An arginine on a strand of the bacterial UPF0235 protein GX595_14800 meets a pair of aspartates from a 120-residue nanobody, the starting binder against this target.

Target sequence: MAVHAEGTVLCLRLQPRARQTAVVGMVGERLKIAVQAPPVDGKANAELCRFLAEKAGVPRSAVCILQGETGRDKRVLVRGCDPATLRRHLGV

Starting nanobody: QVQLVETGGGLVQAGGSLRLSCAASGNISSIDDMGWFRQAPGKQRELVAAISRGGSTNYADSVKGRFTISRDNTKGSVYLQMNSLKPEDTAVYYCAAFVDGSGGTSRSYWGRGTQVTVSS

The predicted pose of the binder on its target:
Amino acid sequence: MAVHAEGTVLCLRLQPRARQTAVVGMVGERLKIAVQAPPVDGKANAELCRFLAEKAGVPRSAVCILQGETGRDKRVLVRGCDPATLRRHLGV
Amino acid sequence: QVQLVETGGGLVQAGGSLRLSCAASGNISSIDDMGWFRQAPGKQRELVAAISRGGSTNYADSVKGRFTISRDNTKGSVYLQMNSLKPEDTAVYYCAAFVDGSGGTSRSYWGRGTQVTVSS
């Protein structure tokens, strides 16, 4: 099995309530991502996963939160996209 | 590079228990998160439980209170104790390990999977 094709985990800092969903930059070793969604009822997490799936070119089901479901600091798995490709698509 | 082998799957009656084990080999010291995913026929692979190197856990809502993830960092092993099993838990269960890389990213490694079948 091609290990690299199975995915990438991103270490993120989430910023909800943004005017636009976008990569903002790095905060320490975390990639800061702003999302156009309130931090309620899982809406910010849903928008984050939608955005990452779009950038990676993978189905939304390939994106899941490994850690930090309720916090701003998250580790998120993106399956079907290797680390170098994902970083390129995110502009980092 | 990391290789993962799952064991402990099988057929069990509803209400029963199973314990899945996953042994990692290769560059074990570089593993950060480990986890269990499952895939039922016709469905997408989904997270069941994840555990960080420091022991922080995350569970799918559908398994909270019934499943317990644990790990042995020295052996590079991760375990899933599955209690009160339901037919809905029937799936191939995959072990995953996530290895730190550059730029705040980690690579994923996956096992071949082990079948769990829960009969009513």

Every binding call comes from a predicted interface, so structures and outcomes alike are computed, not measured. Numbering runs sequentially along each chain, without an antibody scheme.

The arginine is target Arg75, and its partners are Asp32 and Asp33 in the binder's CDR1. CDR3 pairs backbone to backbone with target Gly7, Val9 and Cys11, while CDR2 and the framework help cover target Leu66 and Leu77. Each trial mutates the current lead, initially this starting design.

Trial 1 makes D32Q+T105F, and predicted binding improves. Binder Thr105 reaches only target Thr8 and Arg87, whereas phenylalanine also fills a hydrophobic pocket of Leu10, Leu31, Leu86, Leu90 and Val92. Binder Gln32 gives up the salt bridge and only grazes target Arg75. Burial of the ring probably outweighs that loss, though the mutations are not tested separately. Both carry forward.

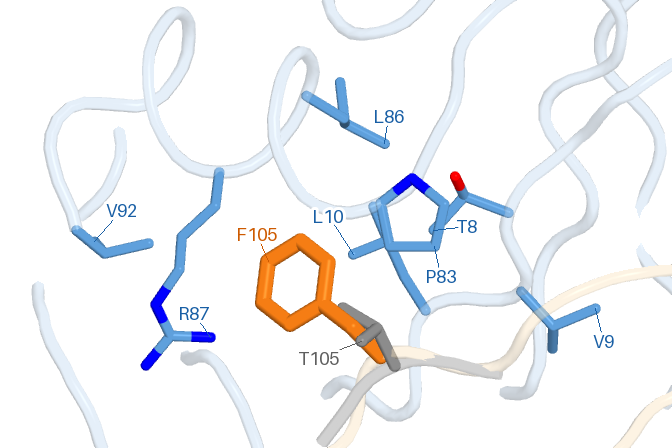
T105F among target Leu10, Leu86, Arg87 and Val92, with the old side chain gray, the new one orange and target residues blue. Here and below, any dashes link polar atoms that lie close in one sampled model; the text goes by what most predictions agree on, which may be fewer bonds.

With F105S in trial 2, the binder likely ranks far below the current lead. Serine merely skims the pocket, and binder Ser106 and Ser108 lose hydrogen bonds to target Arg75 and Gly7, respectively. This single mutation suggests that the ring also steadies the surrounding loop.

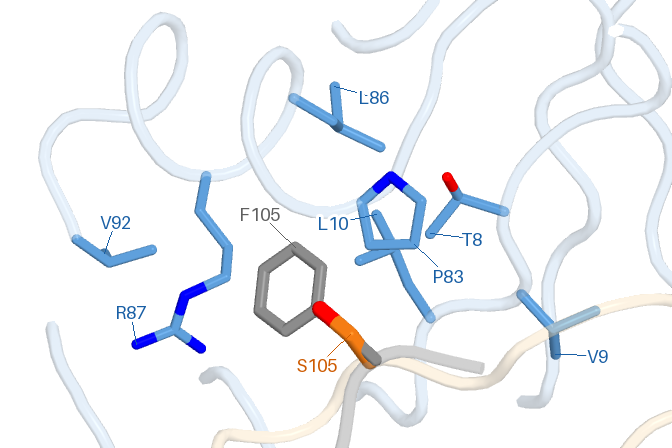
F105S beside target Thr8, Leu10, Pro83 and Arg87.

In trial 3, modelled binding after Q32R+F105W+S106I is far worse than the current lead's. No reliable pose emerges, so contacts cannot explain it. Tryptophan may overfill the pocket, isoleucine lacks the hydroxyl that binder Ser106 offers target Arg75, and binder Arg32 might repel that same arginine.

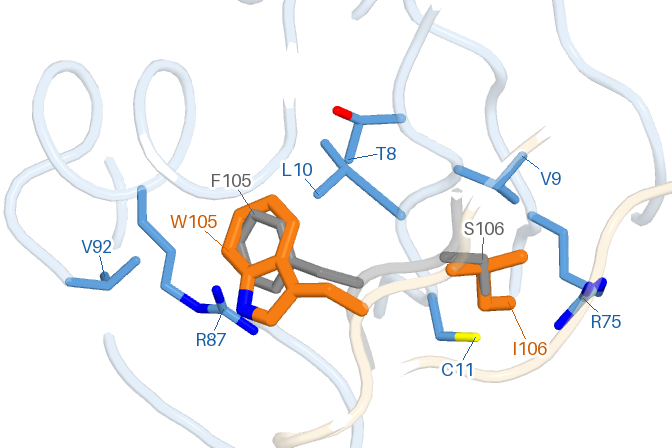
F105W+S106I with target Val9, Leu10, Arg75 and Arg87.

The affinity prediction for trial 4, G104R, is a steep decline. Binder Gly104 makes a backbone hydrogen bond with target Cys11, but the variant cannot be placed with confidence. A long cation may sit badly near target Arg87 and Arg88, though this is conjecture.

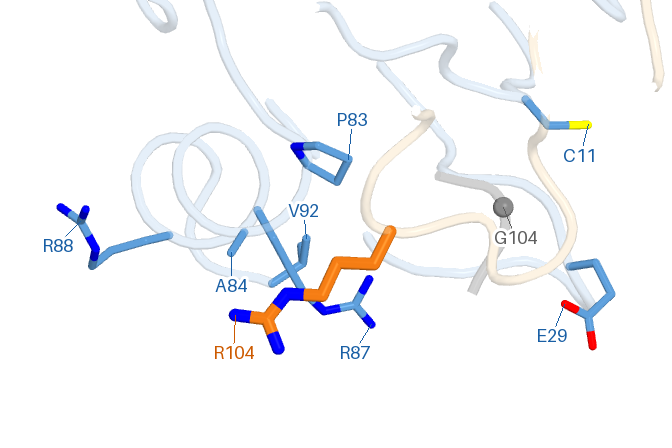
G104R laid onto the earlier pose, near target Cys11, Glu29, Arg87 and Arg88.

In trial 5, N58D yields a binder expected to grip the target much less firmly. The amide of binder Asn58 hydrogen-bonds to the backbone of target Ile65. Aspartate has nearly the same shape, but its side chain cannot donate a hydrogen bond and brings negative charge near target Glu69. Both effects probably hurt, and binder Ser108 also loses contacts with target Gly7.

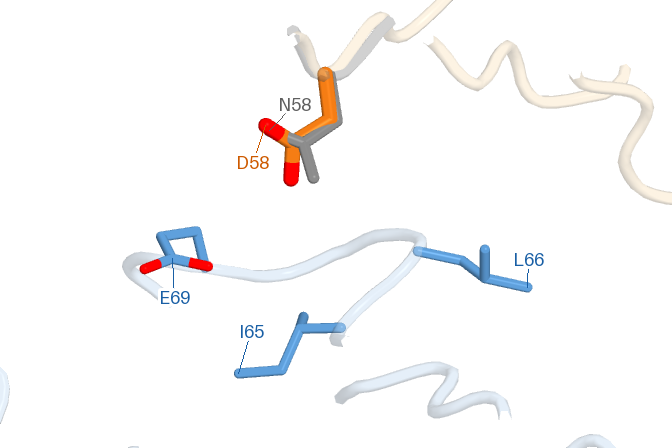
N58D beside target Ile65, Leu66 and Glu69.

Trial 6 sets S56K+F105L against the current lead, and computed binding is inferior. Binder position 56 keeps its backbone hydrogen bond to target Gln67. Binder Leu105 still touches target Thr8, Leu10 and Arg87 but misses Leu31, Leu86, Leu90 and Val92. An underfilled pocket is the likelier cause, although the lysine may contribute.

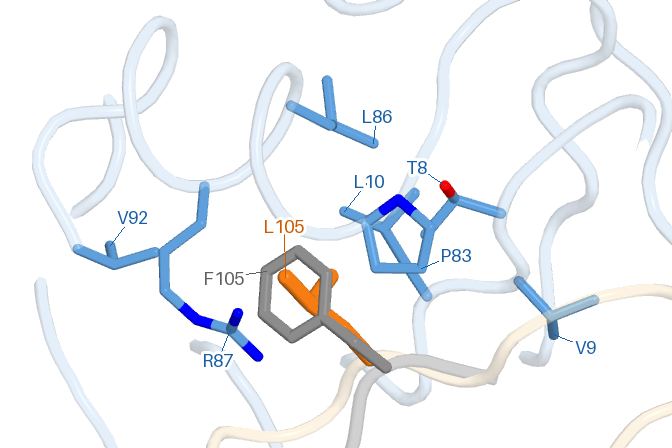
F105L among target Thr8, Leu10, Leu86 and Val92.

Trial 7 makes S108L, and predicted binding weakens greatly. Leucine retains the backbone pairing with target Gly7 but loses serine's additional hydrogen bond there. Binder Phe37, Ala50 and Ser106 come away from target Cys64, Leu66 and Val9, respectively, suggesting that bulk here disturbs how the whole face seats.

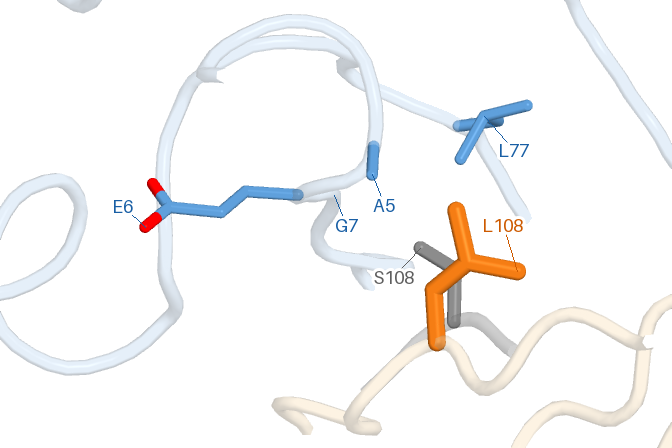
S108L beside target Ala5, Glu6, Gly7 and Leu77.

With D100L+F105A in trial 8, the binder is predicted to rank far below the current lead. The mutations remove the acid that pairs binder Asp100 with target Arg75 and the ring that fills the pocket. The pose is too uncertain to interpret, but trial 2 suggests that losing the ring could be enough.

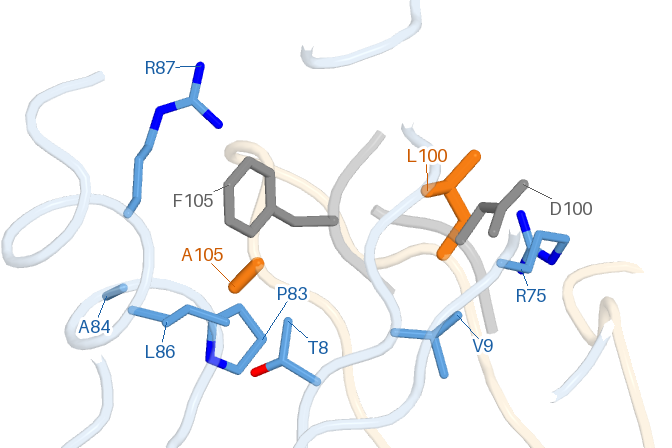
D100L+F105A laid onto the earlier pose, with target Arg75, Leu86 and Arg87.

In trial 9, modelled binding after D33P+S106T is much worse. Binder Pro33 still rests against target Arg75 but cannot form aspartate's salt bridge. Binder Thr106 stays paired with target Val9 yet drops serine's hydrogen bond to Arg75. The arginine thus loses polar partners, and binder Phe105 loses touch with target Leu90. Either mutation could be responsible.

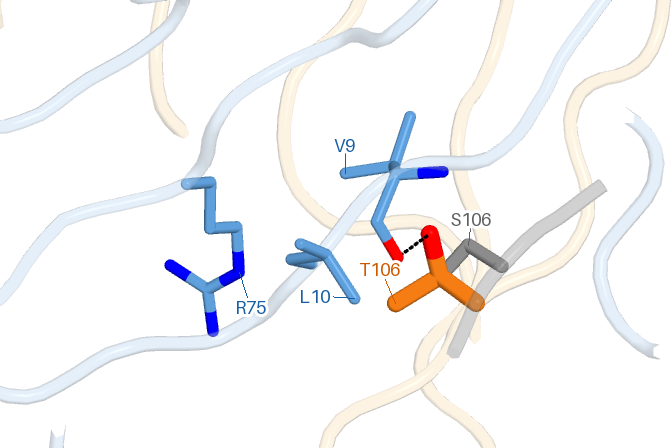
S106T beside target Val9, Leu10 and Arg75.

The affinity prediction for trial 10, F105E, is a large drop. Glutamate abandons the pocket that phenylalanine fills and touches only target Pro83. The pose shifts, breaking backbone pairing with target Val9 and Cys11, plausibly because burying a carboxylate among leucines is costly.

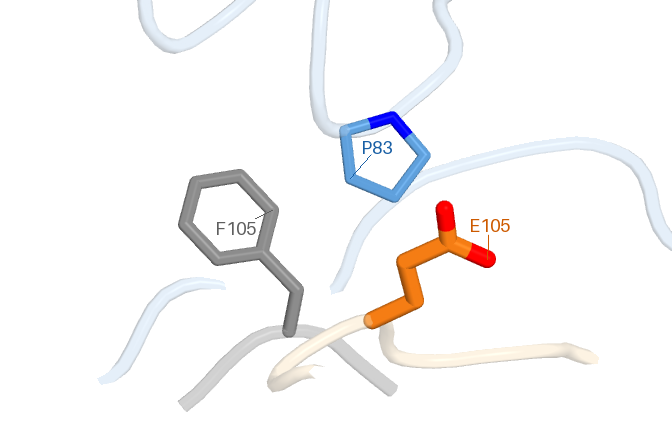
F105E and target Pro83, with the old binder laid onto the new pose.

In trial 11, D33Q+G104W yields a binder expected to hold far less firmly. Binder Trp104 keeps its backbone bond to target Cys11 and adds contacts with Leu10, Met26, Leu31, Arg87 and Val92. Binder Gln33 trades the salt bridge for hydrogen bonds to target Gln67 and Arg75. However, binder Ala50, Ser56 and Phe105 each lose a contact. The missing charge may matter, or tryptophan may compete with the neighboring ring for the pocket.

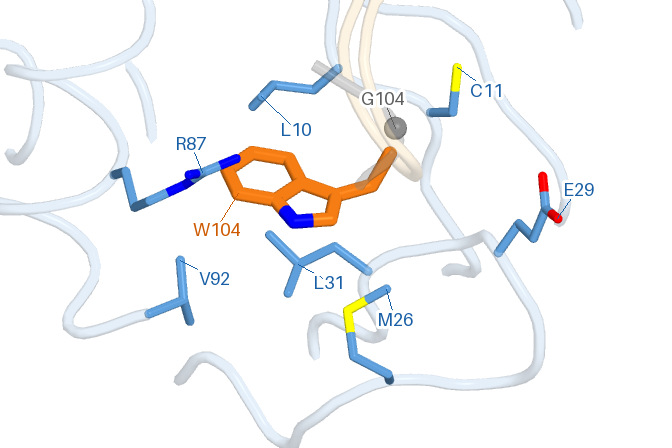
G104W among target Leu10, Cys11, Met26, Leu31 and Val92.

Trial 12 compares F105D with the current lead, and computed binding is far inferior. Aspartate gains a salt bridge with target Arg87, but the hydrophobic contacts vanish, the pose moves and binder Trp110 leaves target Arg79. An ion pair at the rim appears a poor substitute for a filled pocket.

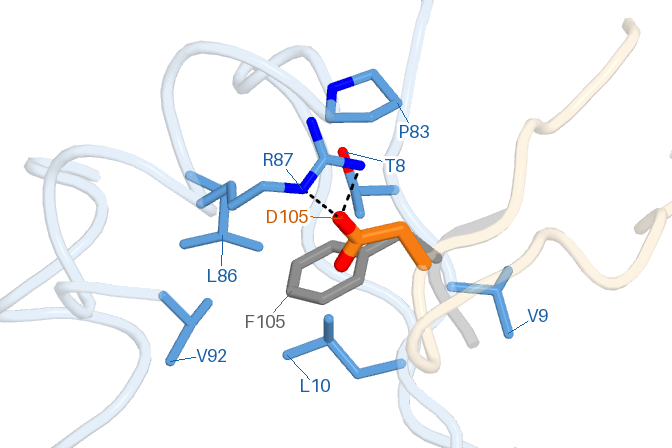
F105D with target Leu10, Leu86, Arg87 and Val92.

Trial 13 makes F98L+S108R, and predicted binding weakens sharply. In the current lead, binder Phe98 covers target Val9, Leu66 and Leu77, and binder Ser108 lies against target Gly7. The variant has no dependable pose to examine. Crowding by arginine would agree with trial 7, but the loss of the aromatic ring may also count.

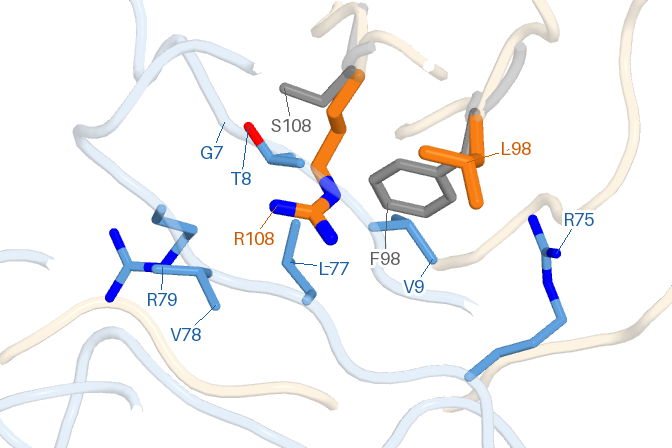
F98L+S108R laid onto the earlier pose, near target Gly7, Val9, Arg75 and Leu77.

With S108A in trial 14, the binder is predicted to rank above the current lead. Alanine sheds the hydroxyl, and its backbone now pairs with target Glu6 as well as Gly7. Binder Tyr109 gains contact with target Ala5, and binder Trp110 forms a backbone hydrogen bond with target His4. A small side chain seems to let the strands pair over a longer stretch, even though binder Asp100 loses its salt bridge with target Arg75. S108A carries forward.

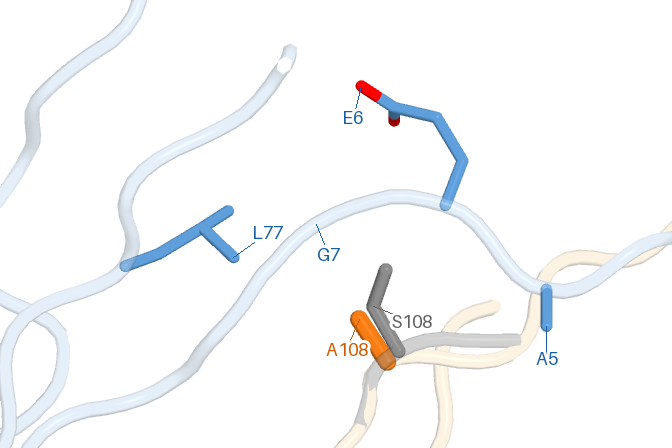
S108A beside target Ala5, Glu6, Gly7 and Leu77.

In trial 15, modelled binding after F98Y+G104A+S106A is better than the current lead's. Binder Tyr98 keeps target Val9 but exchanges Leu66 and Leu77 for contact and a hydrogen bond with Arg75. The new methyl of binder Ala104 reaches target Arg30 and Leu31, while binder positions 104 and 106 preserve their backbone pairing. The hydroxyl and methyl are both plausible gains, but no mutation is isolated. All three carry forward.

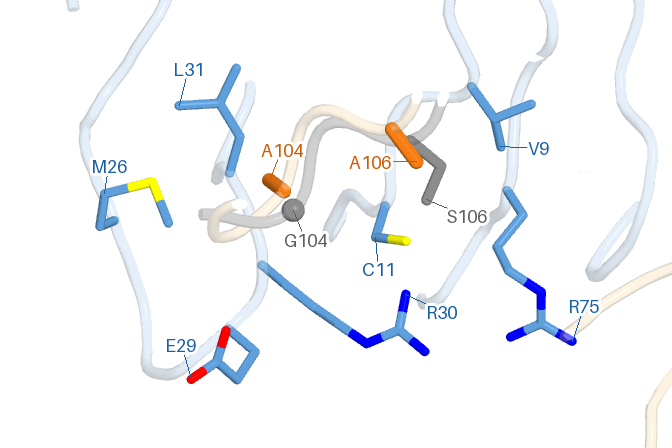
G104A+S106A with target Val9, Cys11, Arg30, Leu31 and Arg75.

The affinity prediction for trial 16, A104G+A108I, is a decline. Glycine surrenders the contacts with target Arg30 and Leu31. Binder Ile108 adds contacts with target Gly7, Val9 and Leu77 but loses the backbone bond to Glu6. Extra bulk may again interfere with seating, though the missing methyl could share the blame.

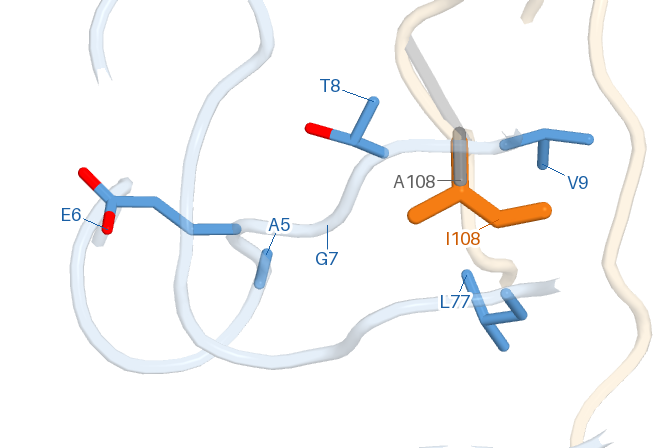
A108I beside target Glu6, Gly7, Val9 and Leu77.

In trial 17, Y109L yields a binder expected to grip much less firmly. Binder Tyr109 lies across target Val3 and Ala5, whereas leucine finds no lasting contact. Binder Gln1 loses target Val3, and binder Tyr98 leaves target Arg75 for Leu66. The broad ring probably helps hold the target's N-terminal segment against the nanobody.

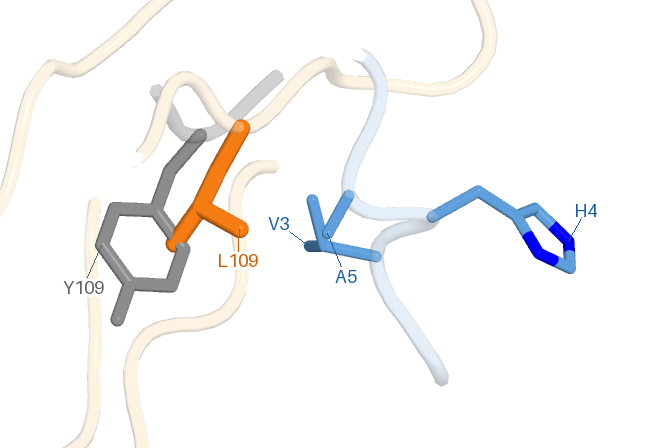
Y109L beside target Val3, His4 and Ala5.

The best design overall comes from trial 15. It carries D32Q+F98Y+G104A+T105F+S106A+S108A and is predicted to bind far better than the start, with a confidently modelled interface.

Final sequence: QVQLVETGGGLVQAGGSLRLSCAASGNISSIQDMGWFRQAPGKQRELVAAISRGGSTNYADSVKGRFTISRDNTKGSVYLQMNSLKPEDTAVYYCAAYVDGSGAFARAYWGRGTQVTVSS

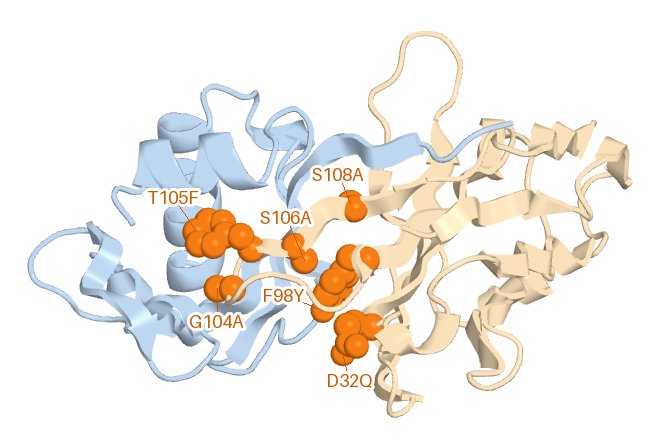
The final complex, with the target pale blue, the binder pale orange and side chains that differ from the start as orange spheres.

Against this target, the predictions favor a CDR3 that pairs its backbone along target His4 to Cys11 and anchors binder Phe105 in the leucine-rich pocket. Small residues suit the binder's pairing strand, with alanine at 108 supported on its own and alanines at 104 and 106 only in combination. Binder Tyr109 covers target Val3 and Ala5, and binder Asn58 offers a neutral amide to the target backbone. Around target Arg75, the favored design has an acid at binder 33 and tyrosine at 98, neither tested alone. Binder Phe37 and Trp110, never varied, supply further aromatic contact.

The predictions disfavor small or acidic residues at binder 105, bulk at 108, arginine and possibly tryptophan at 104, negative charge at 58, and leucine in place of the ring at 109. Added contacts seem not to pay when they disturb the pocket or the strand pairing.